Researcher: What surface of the target does this nanobody cover?

Modeller: A methionine-rich helical face, with an adjoining strand and loop, on a DUF2007 domain-containing protein from Verrucomicrobiota. All structures and binding outcomes here are computed predictions, not measurements.

Researcher: The target sequence is MKLFYTGPAVNAEMLLMMLEKHGIVGTQEFVDPSLPDDGDLNRETKVLVPEKEYERAHQLFYGEKEGEL

The starting binder is EVQLVESGGGLVQPGGSLTLSCAASGSTIIFDAMAWYRQAPGKKRELVAGIMSGVGTAYMDSVKGRFTISRDNAKNSVYLQMNSLRAEDTAVYYCAALVFSGPSSYAYWGQGTLVTVSS

A model of the two together, with the target as the first chain:
Amino acid sequence: MKLFYTGPAVNAEMLLMMLEKHGIVGTQEFVDPSLPDDGDLNRETKVLVPEKEYERAHQLFYGEKEGEL
Amino acid sequence: EVQLVESGGGLVQPGGSLTLSCAASGSTIIFDAMAWYRQAPGKKRELVAGIMSGVGTAYMDSVKGRFTISRDNAKNSVYLQMNSLRAEDTAVYYCAALVFSGPSSYAYWGQGTLVTVSS
Repeated sequence: MKLFYTGPAVNAEMLLMMLEKHGIVGTQEFVDPSLPDDGDLNRETKVLVPEKEYERAHQLFYGEKEGEL
Repeated sequence: EVQLVESGGGLVQPGGSLTLSCAASGSTIIFDAMAWYRQAPGKKRELVAGIMSGVGTAYMDSVKGRFTISRDNAKNSVYLQMNSLRAEDTAVYYCAALVFSGPSSYAYWGQGTLVTVSS
């Protein structure tokens, strides 16, 4: 798994939903995993994607320029 | 100063339809994405549907085929068409506007609009 995005949990959930629609199964984890999951949507969160999917994910979200393959 | 205002909630019978609207005011920012969340009593707020510029739309499984998200960028507005409503769709629905660009990401939230699906 490779780090794709870091930001608030609300933004991370949106990215995961969009990635899944495009056949990319990512995961999320909190930047500080020692805290319990209390549903705080402002909590800093990482989105990770499989290494082999990273370039495809990057093209989907940044896809017109530096991300082409 | 950025305000999101939801409207269109109400009481509806099972099988009915509602259209939720959300308008952003107080800013000229074009948001990268807009979403609908909902929260039923005693439950966590959950992502229902999202629309992201250049990427498209996505939905939670339980609403696929029944709900449709759309956006009018000129009006800084997002809509949720809800058809075939069920009792489990009863919740406060929240609009969110998301920014992914720049050095940090952030979200703006609306006040919520109540949808009650009941006989």

How do they meet?

Modeller: The binder's framework covers target Val10, Glu13, Met17 and Leu41. Its CDR2 loop lies over target Met18, Lys21 and Phe61, and CDR3 over target Tyr5, Asn11 and Met14.

Researcher: Take glycine in place of Ala33 in CDR1 and tyrosine in place of Phe100 in CDR3. True or false: this design binds less tightly than the start.

Modeller: False; it is predicted to bind more tightly, and becomes the working design. Gly33, like alanine, only grazes target Met14. Tyr100 keeps the ring against target Tyr5, Asn11 and Leu15, loses Met14, and adds a hydrogen bond to the Asn11 backbone. Its hydroxyl may help, though neither edit is isolated.

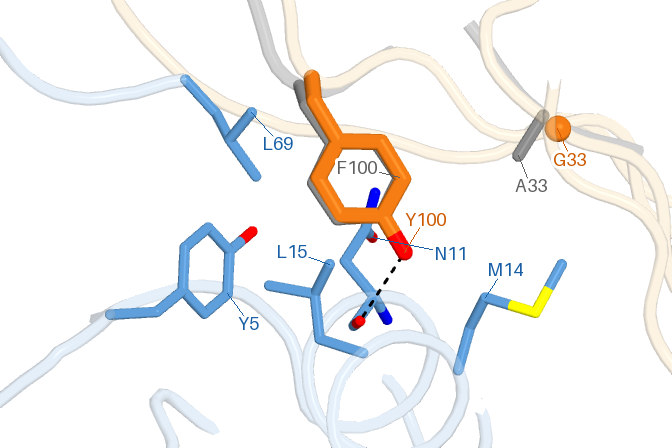
Tyr100 and Gly33 near target Tyr5, Asn11 and Met14, with old side chains gray, new ones orange and target residues blue. Throughout, dashed lines are the polar contacts of just the one model drawn; the text goes by what most predictions agree on, which may be fewer bonds.

Researcher: How does a design rank with tryptophan in place of Met52 and methionine in place of Tyr59, both in CDR2, and leucine in place of Val99 in CDR3?

Modeller: Below the working design in predicted binding. Trp52 keeps methionine's partners and adds target Met14, while the other two positions keep their contacts. However, binder Val55 and Tyr100 lose contacts, perhaps displaced by the bulky ring.

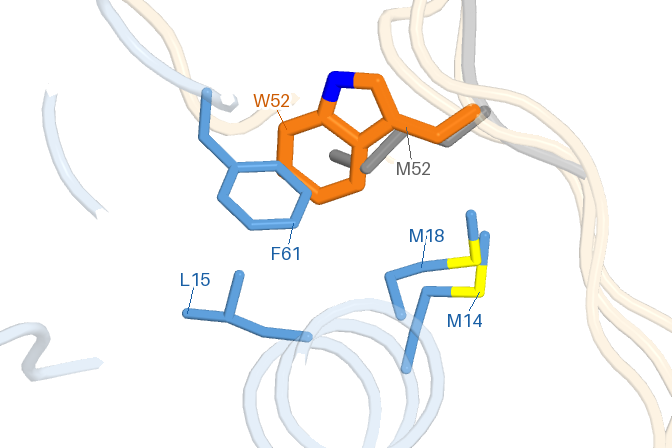
Tryptophan in place of Met52, beside target Met14, Leu15, Met18 and Phe61.

Researcher: Rate these CDR2 edits as positive, negative or null for affinity: arginine in place of Ser53, aspartate in place of Val55, glycine in place of Thr57 and phenylalanine in place of Tyr59.

Modeller: Positive, by prediction, and all four carry forward. Arg53 reaches target Lys65, where serine had no steady partner. Asp55 trades valine's hydrophobic contacts for a salt bridge to target Lys21 and a hydrogen bond to His22, plausibly suiting this polar end of the helix. Gly57 retains the backbone bond to target Lys21, and Phe59 still just brushes target Met17.

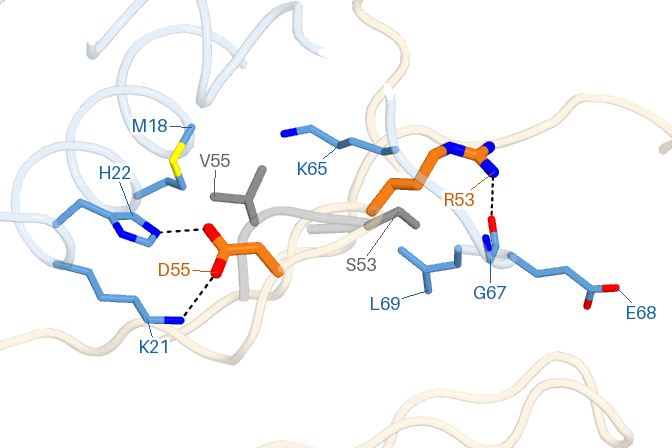
The new Asp55 and Arg53, with target Lys21, His22 and Lys65.

Researcher: True or false: serine in place of Arg53 with valine in place of Asp55 weakens binding.

Modeller: True; predicted binding is far weaker. Valine regains hydrophobic contacts, but the salt bridge to target Lys21 and the contact with target Lys65 disappear. The reverted pair evidently matters here, though its members cannot be separated.

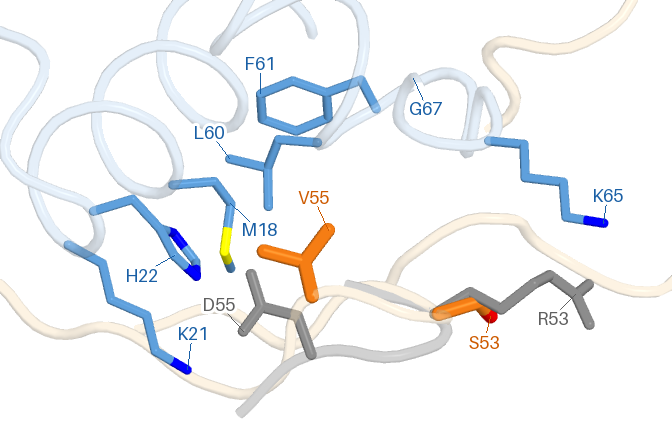
The restored Val55 and Ser53, with target Met18, Lys21, His22 and Lys65.

Researcher: Where does glycine in place of Asp55 with serine in place of Tyr100 rank?

Modeller: Far below the working design, with no reliable binding arrangement predicted. Glycine cannot form the salt bridge, and serine lacks the ring that covers target Tyr5, Asn11 and Phe61. Either loss could contribute.

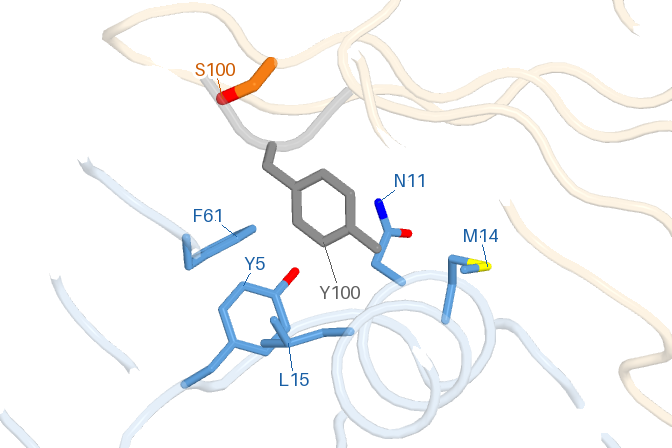
Serine in place of Tyr100, laid onto the earlier design's pose near target Tyr5, Asn11 and Phe61.

Researcher: Rate tyrosine in place of Asp32, serine in place of Asp55 and isoleucine in place of Leu98.

Modeller: Positive for predicted affinity, and this becomes the working design. In CDR3, Ile98 contacts target Val10 and Asn11 as well as leucine's partner Met14, so its branching may fit the helix better. Position 32 in CDR1 still has no steady partner. Ser55 holds target Lys21 through a backbone hydrogen bond, so the salt bridge is dispensable in this combination.

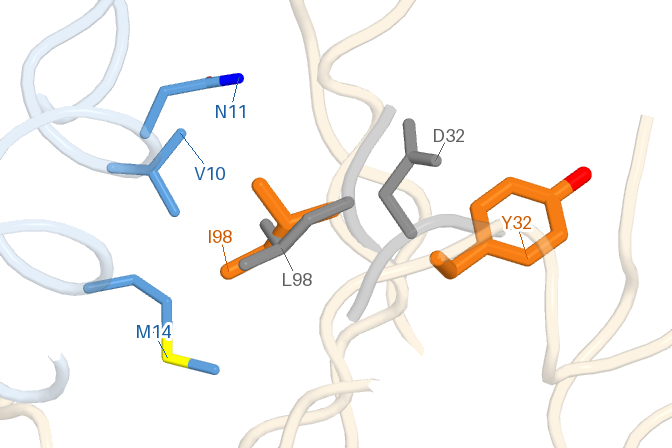
The new Ile98 and Tyr32, with target Val10, Asn11 and Met14.

Researcher: True or false: binding weakens with histidine in place of Met52, glutamate in place of Ser55 and tyrosine in place of Phe59.

Modeller: True, and the predicted drop is large. His52 bonds to the backbone of target Leu69 but leaves target Met14 and Met18. Glu55 exchanges the bond to target Lys21 for one to His22, while Tyr59 stays peripheral. The new polar contacts may poorly replace methionine's hydrophobic packing.

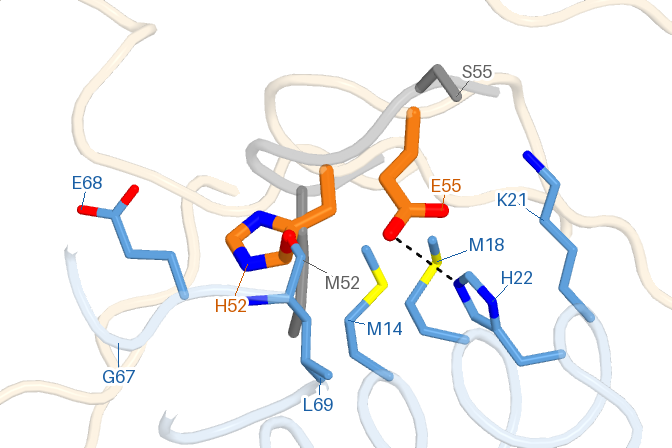
The new His52 and Glu55, with target Met14, Met18, His22 and Leu69.

Researcher: How would you rank isoleucine in place of Arg53, serine in place of Gly57 and phenylalanine in place of Tyr100?

Modeller: Far below the working design, as modelled. Phe100 loses tyrosine's hydrogen bonds to the backbone of target Asn11 and Leu15, and much of its packing, suggesting that the hydroxyl anchors the ring. Ile53 loses target Gly67, and a backbone bond to target Lys21 shifts from binder Gly56 to Ser57.

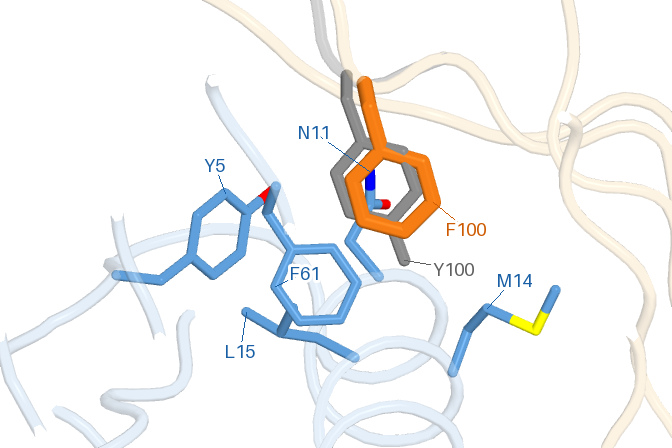
Phenylalanine in place of Tyr100, near target Asn11, Met14 and Leu15.

Researcher: Rate aspartate in place of Gly57, arginine in place of Ser105 and phenylalanine in place of Tyr106.

Modeller: Negative, by prediction. Asp57 gains a salt bridge to target Lys21, but binder Gly56 loses its bond there. In CDR3, Arg105 swaps serine's hydrogen bond to target Tyr5 for one to the Thr6 backbone, and position 106 remains marginal. The original small residues may fit better.

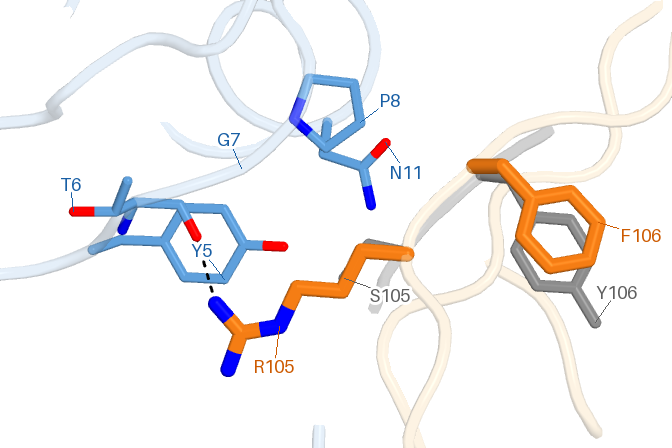
The new Arg105 and Phe106, with target Tyr5, Thr6 and Pro8.

Researcher: True or false: tyrosine in place of Arg53 with alanine in place of Gly54 loosens binding.

Modeller: True, in the prediction. Tyr53 still lies against target Gly67, but Ala54 loses glycine's backbone-to-backbone bond with that residue. Glycine may allow a loop shape that alanine resists.

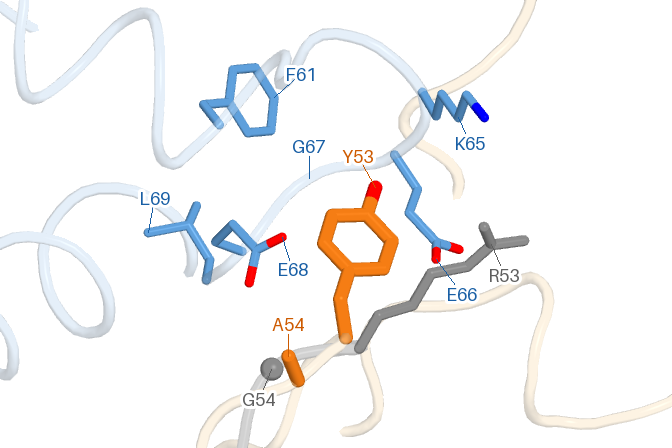
The new Tyr53 and Ala54, with target Gly67, Glu68 and Leu69.

Researcher: Rank a design with tyrosine in place of Gly50, phenylalanine in place of Gly54, tyrosine in place of Gly57 and methionine in place of Ala58.

Modeller: Far below the working design in predicted binding, with no dependable pose. Binder Gly50 and Ala58 face target Met17 and Met18, so larger residues could crowd the helix. Replacing three glycines could also distort CDR2.

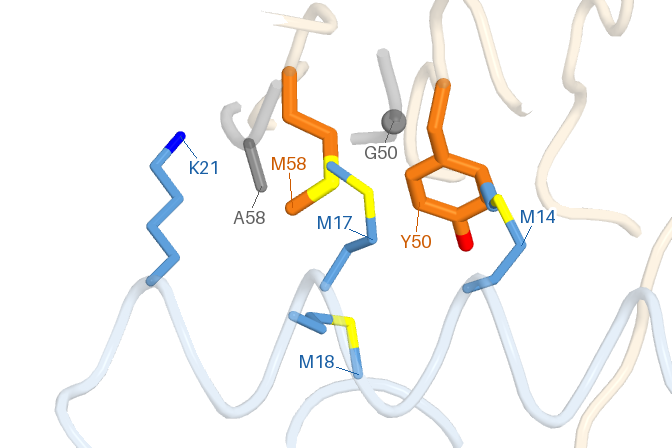
The new Met58 and Tyr50, with target Met14, Met17, Met18 and Lys21.

Researcher: Rate isoleucine in place of Met52, threonine in place of Gly57, tyrosine in place of Phe59 and isoleucine in place of Tyr100.

Modeller: Strongly negative for expected affinity, and the placement is too uncertain to read contacts. Binder Met52 and Tyr100 both cover target Met14, and shorter, branched replacements may undermine that shared patch.

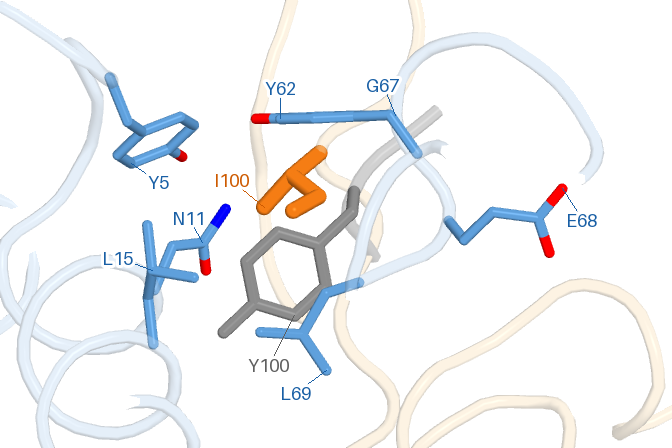
Isoleucine in place of Tyr100, with target Tyr5, Asn11 and Leu15.

Researcher: True or false: just isoleucine in place of Met52 and tyrosine in place of Phe59 weaken binding.

Modeller: True; modelled binding is far weaker. Ile52 keeps target Met18 but loses Met14 and Leu69, whereas either ring at position 59 only skims target Met17. That points toward methionine's reach, without clearing Tyr59.

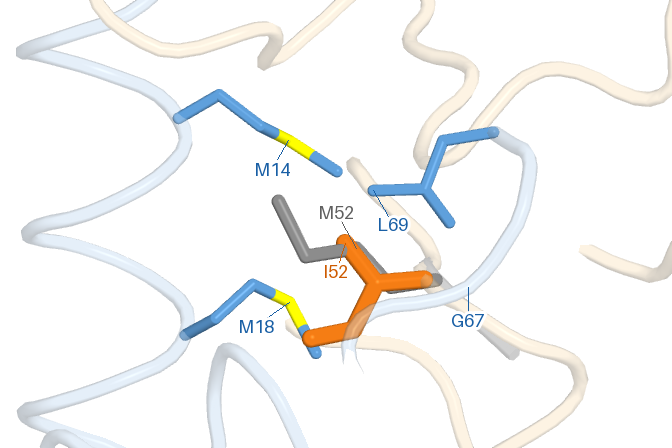
Isoleucine in place of Met52, near target Met14, Met18 and Leu69.

Researcher: Where does tyrosine in place of Ser55 with leucine in place of Val99 rank?

Modeller: About level with the working design in predicted binding, so neither is kept. The backbone bonds to target Lys21 and Asn11, respectively, survive, which may explain the tolerance for different side chains.

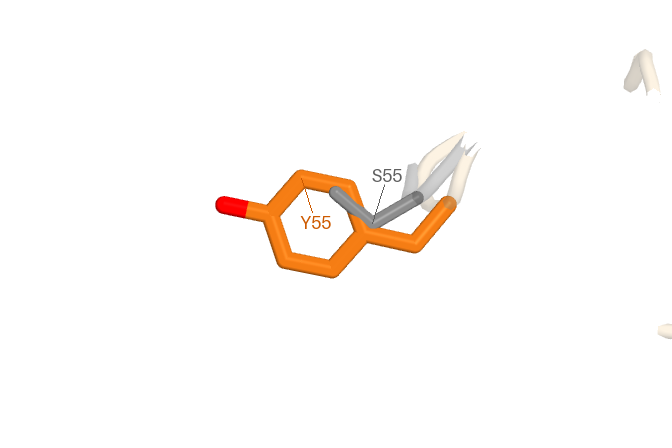
Tyrosine in place of Ser55, with no target residue close enough to draw.

Researcher: Rate isoleucine in place of Met52, serine in place of Gly57, leucine in place of Ile98 and phenylalanine in place of Tyr100.

Modeller: Strongly negative, as computed. Ile52 loses target Leu69, Leu98 loses target Asn11, and Phe100 lacks tyrosine's hydrogen bonds. Ser57 again takes over binder Gly56's bond to target Lys21. Several losses probably accumulate.

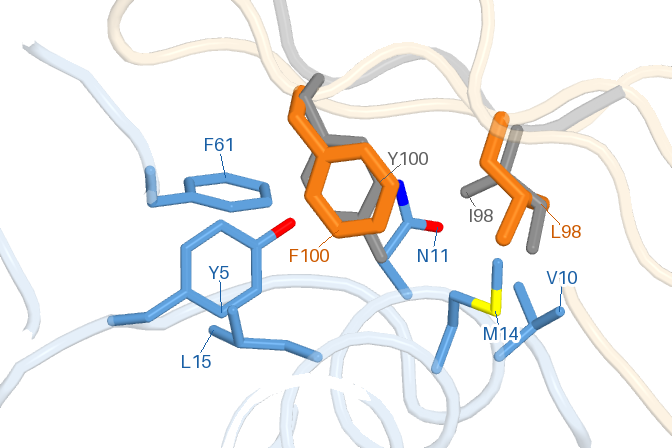
The restored Phe100 and Leu98, with target Val10, Asn11, Met14 and Leu15.

Researcher: True or false: affinity falls with phenylalanine in place of Ser55, proline in place of Gly57 and isoleucine in place of Val99.

Modeller: True, it is predicted to fall. Phe55 gains broad packing, including target Met18, Leu19 and Phe61, and Ile99 keeps its backbone bond. Pro57 gains a backbone bond to target Lys21, but binder Gly56 loses its own, and binder Met52 leaves target Leu69. The ring or the rigid proline may shift CDR2 unfavorably.

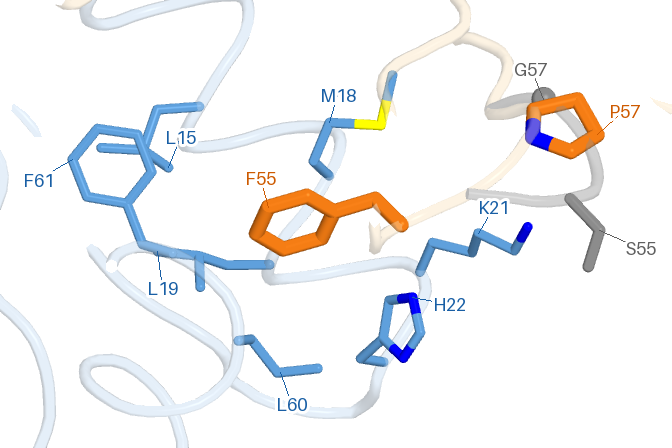
The new Phe55 and Pro57 near target Met18, Lys21 and Phe61, with the old binder laid onto the new pose.

Researcher: Rank a design with tryptophan in place of both Ile51 and Met52, leucine in place of Val99 and glutamate in place of Ala107.

Modeller: Far below the working design by prediction, and no convincing complex emerges. Two tryptophans may crowd target Met14 and Met18, while glutamate puts a charge where CDR3's alanine meets the hydrophobic target Val10.

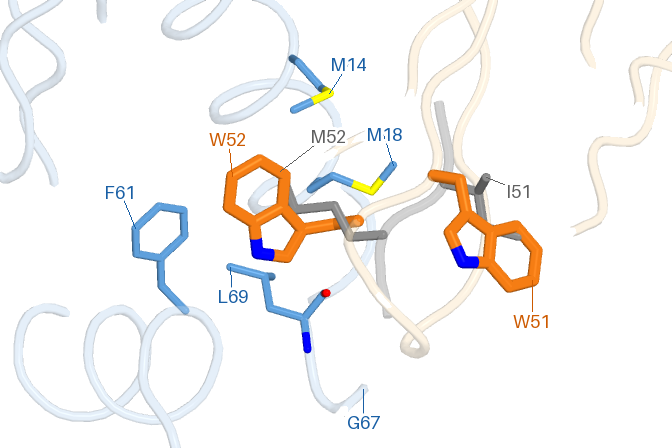
The new Trp51 and Trp52, with target Met14, Met18 and Phe61.

Researcher: Rate serine in place of Arg53 with tyrosine in place of Phe59.

Modeller: Negative for modelled affinity. Ser53 loses arginine's contact with target Gly67, and binder Ser55 and Gly56 release target Lys21, although binder Gly57 gains a bond there. Arginine may help position the loop. Tyr59's faint contact with target Met17 is unchanged and explains nothing.

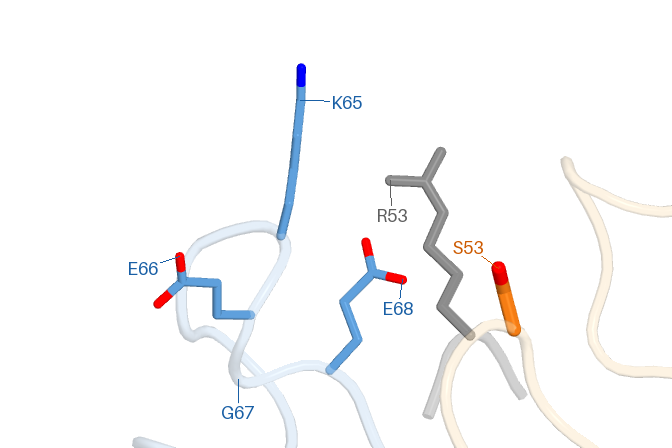
Serine in place of Arg53, near target Lys65, Gly67 and Glu68.

Researcher: True or false: arginine in place of Gly33 with valine in place of Ala35 weakens binding.

Modeller: True, by a wide predicted margin. Both old CDR1 residues merely graze target Met14. Val35 now presses against it and Arg33 reaches target Leu69, but binder Ser55 and Gly56 lose their bonds to target Lys21, and binder Asp61 approaches the like-charged target Glu20. The added bulk may tilt the binder.

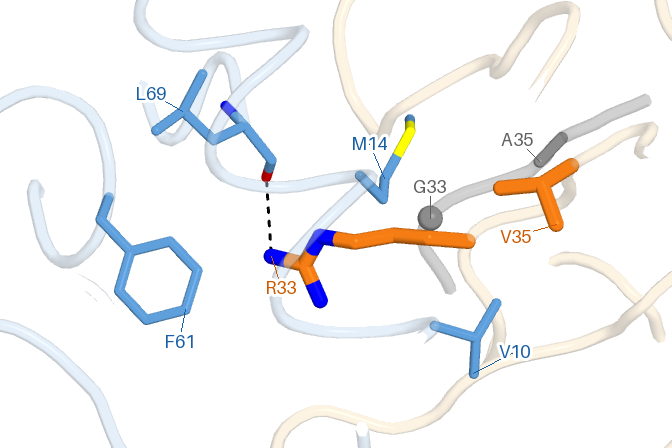
The new Arg33 and Val35, with target Met14 and Leu69.

Researcher: Which design is best overall?

Modeller: The working design, carrying Tyr32, Gly33, Arg53, Ser55, Gly57, Phe59, Ile98 and Tyr100. It is predicted to bind far better than the start, with a confidently modelled interface.

Its sequence is EVQLVESGGGLVQPGGSLTLSCAASGSTIIFYGMAWYRQAPGKKRELVAGIMRGSGGAFMDSVKGRFTISRDNAKNSVYLQMNSLRAEDTAVYYCAAIVYSGPSSYAYWGQGTLVTVSS

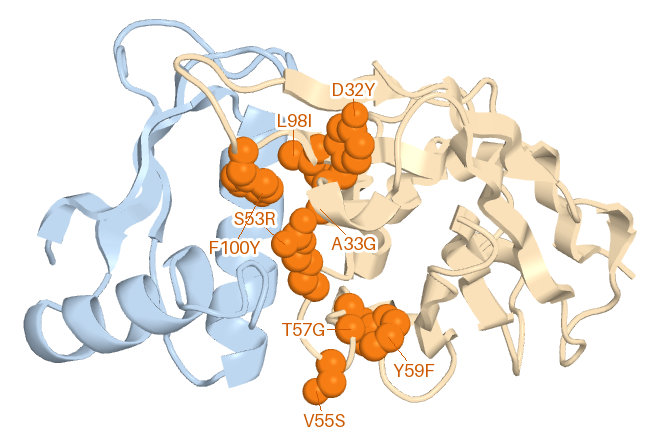
The whole final complex, with the target pale blue, the binder pale orange and side chains that differ from the start as orange spheres.

Researcher: What does this target want from a binder?

Modeller: The predictions favor hydrophobic cover on its helix, edged by hydrogen bonds, although grouped edits leave individual preferences as inferences. In CDR3, that means Tyr100, whose ring packs while its hydroxyl bonds to the target backbone, branched Ile98 against target Val10 and Met14, and small, polar Ser105 at target Tyr5.

In CDR2, they favor flexible Met52 across target Met14, Met18 and Leu69, Arg53 and Gly54 beside target Gly67, and backbone bonds from Ser55 and Gly56 to target Lys21, alongside compact Gly57 and Ala58. The unedited framework supplies aromatic Tyr37 and Trp109 over target Val10 and Leu41, and Lys44 pairing with target Asp37.

Binder positions 55 and 99 tolerate some variety. The predictions discourage replacing Met52 or Tyr100, restoring Tyr59, or adding bulk at binder positions 33, 35, 50, 54, 57 and 58, even when that creates new contacts.